The starting design was an 82-residue helical minibinder directed at an HTH marR-type domain-containing protein from Lactobacillaceae. Nothing here was measured: all structures and outcomes were computed.

Target sequence: MNNKEIFEELATLARQPAIWFAARSFYGHGGNQRPDNSRRLLRVLAETDNNLTAGAIADILAIRPASVTQIIKKLENDEYIQRVRDESDARVVRVKITSKGRKQLELLEDKQSDFQTELFDVFDDDERQRFGESLRKLNEHVMSDEYLDNMRSKMDKHMRFGFDHFVNVSNARKFHENQTGYLKKMRQHQQQRPFNDEDNEGI

Starting binder: SAKEEMEDLLVHLEANGLTPETEAQAEAIANQMTRKELIDILAELMGIKPEDDDYEEHLEYAALHSNAELIGIIMMWIRFIY

The binder spanned two patches. At the polar one, its helix 1 laid V11, E14 and A15 around target S67, while binder E14, E44 and Y82 converged on target R64. At the more aromatic one, binder helices 3 to 5 and a loop covered target H158, F161, H165, F166 and V169. Each mutant was made from the running best, initially this design.

The first mutant was T19Q+M46Y+H58L+W77M. Binder T19 had no steady partner, M46 and H58 touched target F161, and W77 covered target H165, F166 and V169. The predicted effect on binding was neutral, and the mutations were not kept. Y46 and L58 preserved the old packing, while M77 gave up target H165, suggesting some tolerance for different hydrophobic shapes.

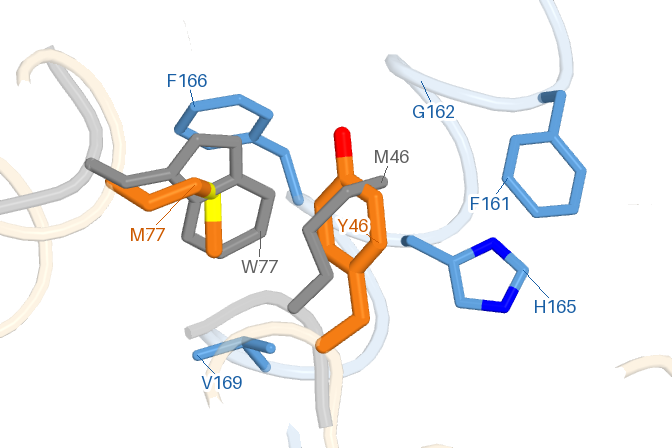
M46Y and W77M near target F161, H165 and F166, with old side chains gray, new ones orange and target residues blue. Dashes in these pictures mark polar contacts in a single prediction; the text goes by what most predictions agree on, which may be fewer bonds.

In L64V+W77F+F80R+L81I's place of attack, binder helices 4 and 5, L64 had touched target H158.More exactly, this mutant was L64V+W77F+F80R+I81L, with isoleucine 81 becoming leucine rather than the reverse. Binder W77 and F80 had shared target F166 and V169, and the I81 backbone had bonded to target R34. With these mutations, the binder was predicted to bind more tightly, and it became the running best. The smaller V64 and F77 kept their partners, R80 hydrogen-bonded to target Q33 and S170, and L81 reached target V169 and R173. Arginine may suit this edge because its stem can lie on target F166 while its tip finds polar groups, though no mutation was tested alone.

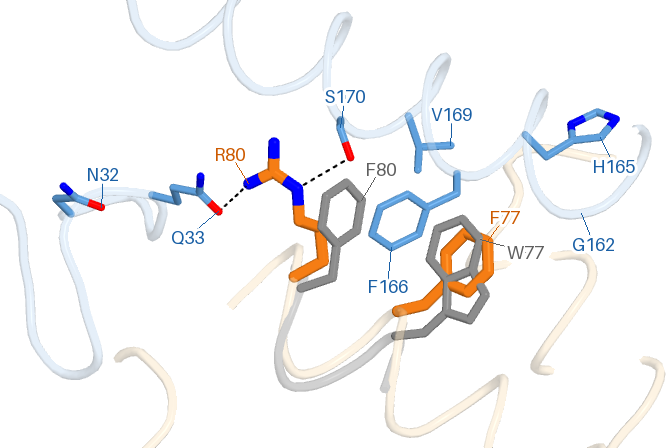
F80R and W77F beside target Q33, F166, V169 and S170.

Next came E14A+L18N+I48K+D54G. Binder E14 had engaged target N37, I63, R64 and S67, I48 had rested on target F161 and H165, and the other two made glancing contacts. The computed outcome was a large loss, with no reliable placement of the binder. Alanine cannot reproduce glutamate's salt bridge or side-chain hydrogen bonds, a plausible cause.

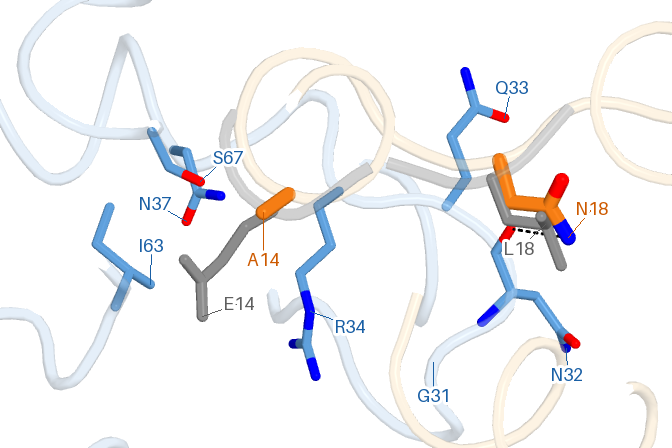
E14A and L18N with target Q33, N37, I63 and S67.

E44Q+V64T+F77T+Y82S changed two partners of target R64, binder E44 and Y82, along with V64 on target H158 and F77 on target H165, F166 and V169. Judged against the running best, predicted binding fell sharply. The threonines hydrogen-bonded to the target histidines, but the ring's packing vanished, as did the bonds from positions 44 and 82. Small polar groups probably could not replace that hydrophobic cover.

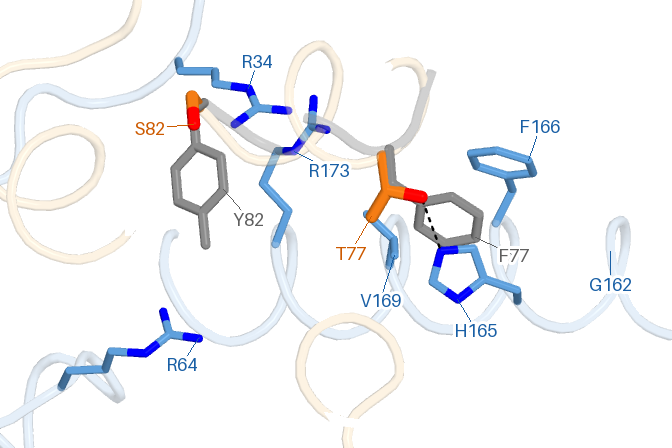
F77T and Y82S with target R64, H165, F166 and V169.

L18I+F77Y+L81I+Y82M revisited that ring, together with binder L18 near target G30, L81 on target V169 and Y82 on target R64. The binder was expected to hold about as tightly, so the running best stood. Y77 still lay against target F166 and V169 and bonded to the F166 backbone, while M82 lost the hydrogen bond to target R64. That bond seemed dispensable in this setting.

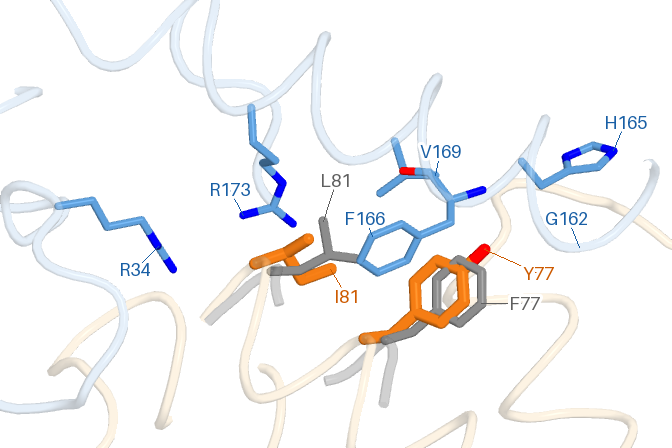
F77Y and L81I among target R34, F166, V169 and R173.

Before V11I+E44K+Y61F+L81Y, binder V11 had touched target A66 and S67, E44 had paired with target R64, Y61 had covered target H158, F161 and G162, and L81 had met target V169. The modelled result was a large loss. I11 and F61 kept their contacts, but K44 had no partner and Y81 lacked the backbone bond to target R173. A positive charge near target R64 may have been unfavorable.

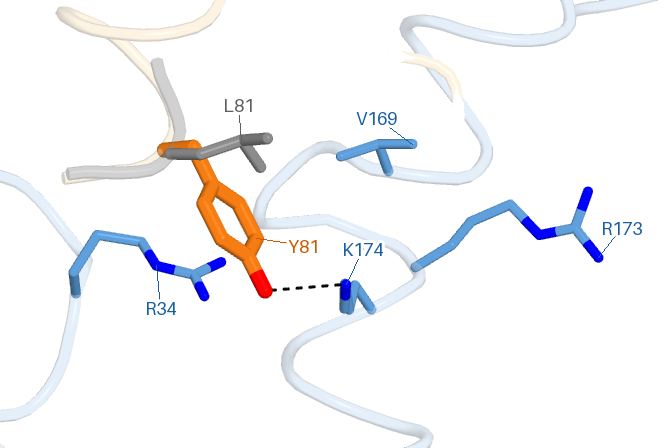
L81Y with target R34, V169 and R173.

L18M+L45R+G47H+R80M altered three lightly engaged binder residues and R80, which had bonded to target Q33 and S170. The predicted effect was a large reduction in binding. M80 packed without those bonds, R45 sat close to target R64, and binder E44 lost its salt bridge. Repulsion between the arginines was a likely contributor.

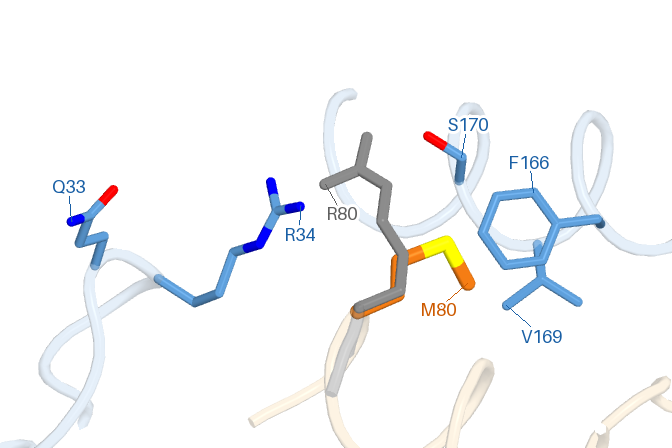
R80M beside target Q33, F166 and S170.

Of the residues changed in L13I+I41Q+H58Y+A62V, only binder H58 had a steady partner, target F161. The model had this mutant binding more tightly, and all four mutations entered the running best. Y58 stayed on target F161, the other three remained out of contact, and binder E7 replaced E44 in pairing with target R64. A larger ring or altered packing within the binder might have helped, but the contacts did not settle why.

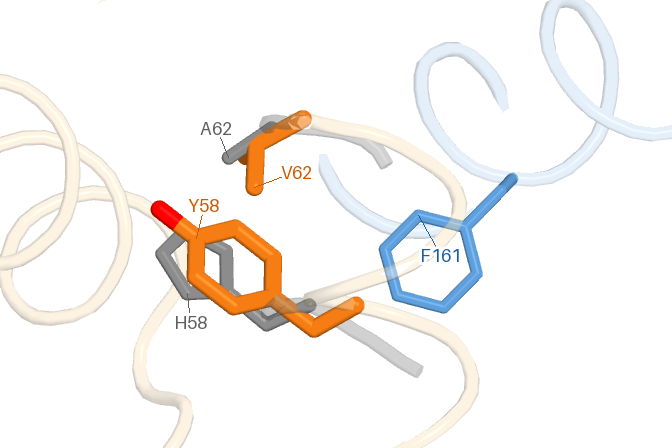
H58Y and A62V with target F161.

E7R+A15T+Y61A+F77L involved both patches. Binder E7 had paired with target R64, A15 had nestled against target S67, Q70 and I71, and the two rings had covered target F161 and F166. Predicted engagement suffered a large loss, and no dependable pose emerged. Charge reversal, crowding at position 15 and lost aromatic surface were all possible causes.

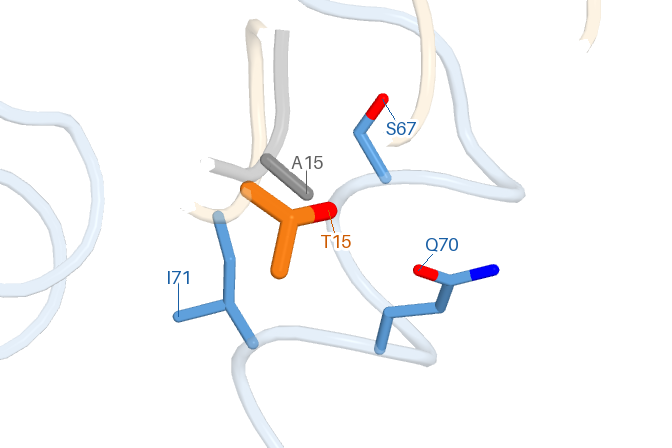
A15T against target S67, Q70 and I71.

In E14V+Y58K+M76L+R79E, the old residues had touched target R64 and S67 (E14), F161 (Y58), F166 (M76) and, faintly, Q33 (R79). The computed effect was a steep reduction in binding, leaving the new contacts uncertain. Valine, like alanine, lacks the carboxylate that probably anchored helix 1.

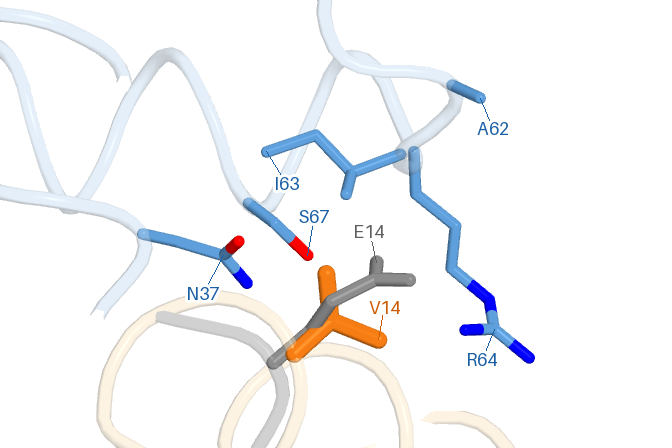
E14V, laid onto the earlier design's pose, with target N37, R64 and S67.

V11A+E14S+R80D+Y82D replaced binder V11 and E14 around target S67, R80 on target F166 and S170, and Y82 on target R64. The binder was predicted to hold far less tightly and could not be placed reliably. Serine is polar, but perhaps too short, and lacks glutamate's charge.

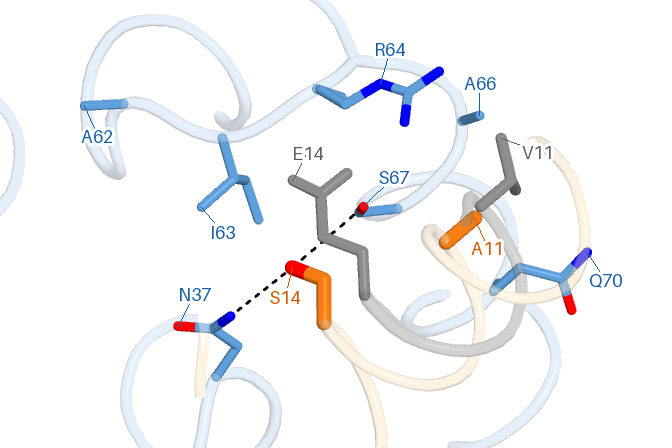
E14S and V11A near target R64, A66 and S67.

L10R+E14Y+E57D+F77L changed binder L10, which grazed target R64, E14, which paired with it, and E57 and F77, on target F161 and F166 respectively. The modelled outcome was a large loss, without a trustworthy pose. Every replacement of E14 had now fared this way, supporting an anchoring role, although each came with other mutations.

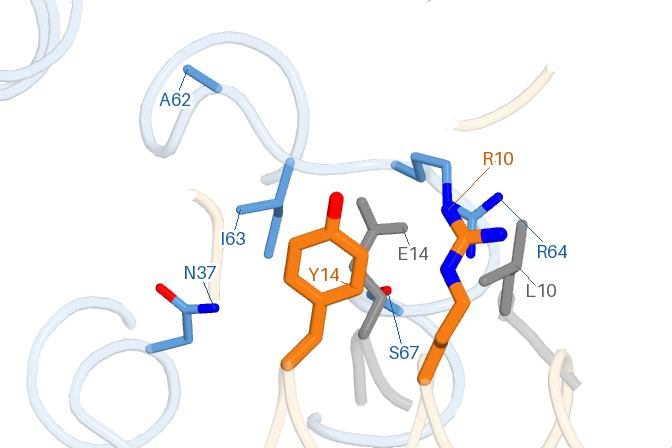
E14Y and L10R with target I63, R64 and S67.

For R35H+Y61E+V64D+R80Y, binder R35 had been free, Y61 and V64 had shared target H158, and R80 had met target F166 and S170. The predicted effect was a large reduction. Y80 retained both partners and E61 hydrogen-bonded to target H158, but D64 disengaged and binder E60 lost its salt bridge to target K157. Carboxylates are costly to bury, which may explain their poor fit here.

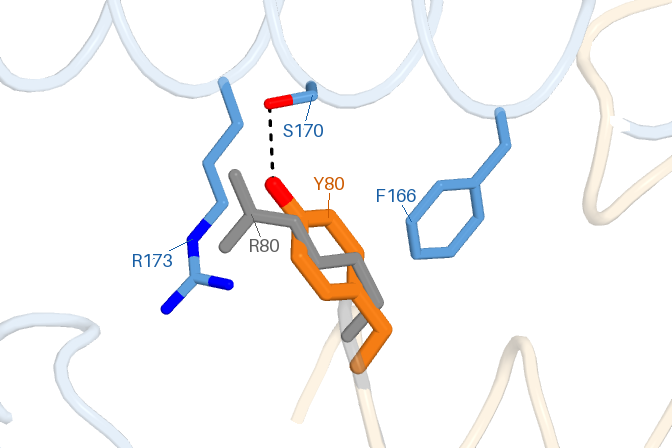
R80Y beside target F166, S170 and R173.

E7V+L18S+D54T+Y61Q altered residues that had engaged target R64, G30, H165 and the F161 patch, respectively. This binder was expected to bind much less tightly. V7 and T54 lost their partners, Q61 touched target F161 and H165 but left H158 and G162, and binder I48 came off the surface. The broad ring at position 61 may have helped seat its neighbors.

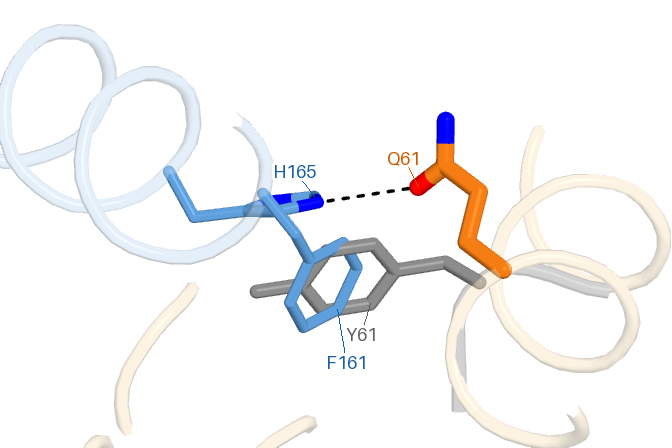
Y61Q with target F161 and H165, the old binder laid onto the new pose.

In V11I+L45V+E57F+L81Q, binder V11 had lain on target A66 and S67, E57 on target F161, and L81 on target V169, which L45 only brushed. The computed outcome was a large loss. Yet I11 added target R64, F57 added target K157 and H158, and Q81 gave up only a backbone bond to target R34. The contacts did not explain the result, a reminder that touching more need not help.

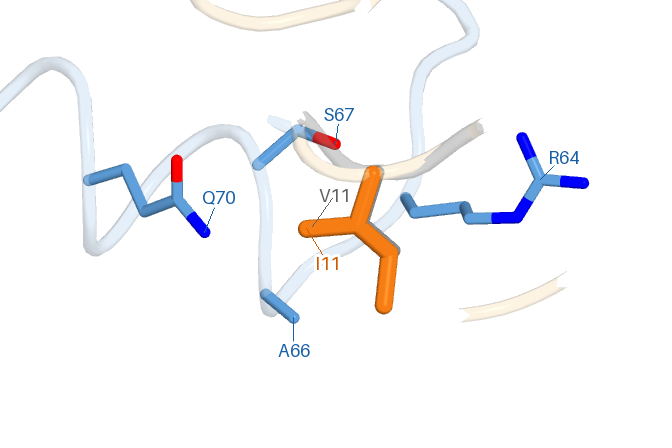
V11I near target R64, A66 and S67.

E7M+H12G+E57F+Y82Q changed two partners of target R64, binder E7 and Y82, plus H12 near target Q70 and E57 on target F161. Predicted binding was greatly reduced, and the pose was unresolved. Losing the E7 charge, loosening helix 1 with glycine or introducing F57 could each have contributed.

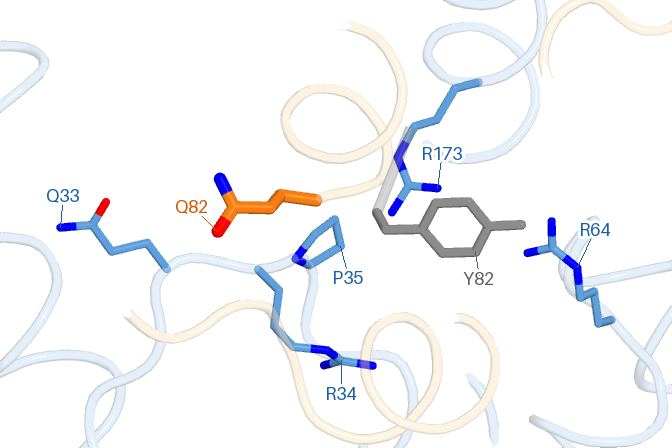
Y82Q with target R34, R64 and R173.

The best design overall combined L64V+W77F+F80R+I81L with L13I+I41Q+H58Y+A62V. It was predicted to bind far better than the start, with a confidently modelled interface.

Final binder: SAKEEMEDLLVHIEANGLTPETEAQAEAIANQMTRKELIDQLAELMGIKPEDDDYEEYLEYVAVHSNAELIGIIMMFIRRLY

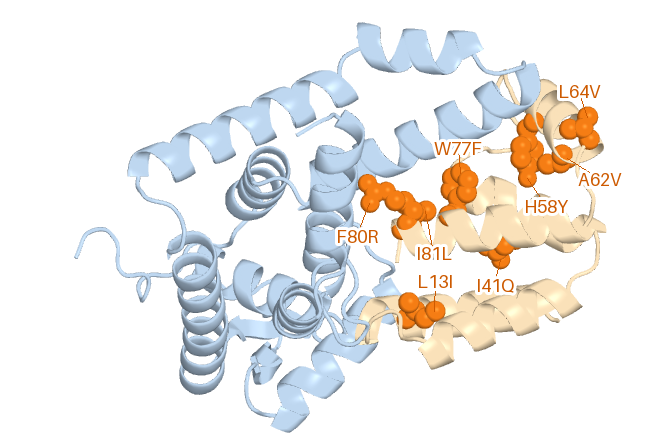
The final complex, with the target pale blue, the binder pale orange and side chains that differ from the start as orange spheres.

On the polar patch, the predictions favor glutamate at binder position 14 to engage target R64 and S67, a supporting acid such as E7, and compact residues at 11 and 15. On the aromatic patch, they favor tyrosines at binder 58 and 61 against target F161, a small hydrophobe at 64, phenylalanine at 77 over target F166 and V169, arginine at 80 reaching target S170, and an aliphatic residue at 81. Because mutations came in groups, these preferences remain inferences. The predictions argue against replacing E14, adding positive charge near target R64, and trading the rings at binder 61 and 77 for small or polar side chains.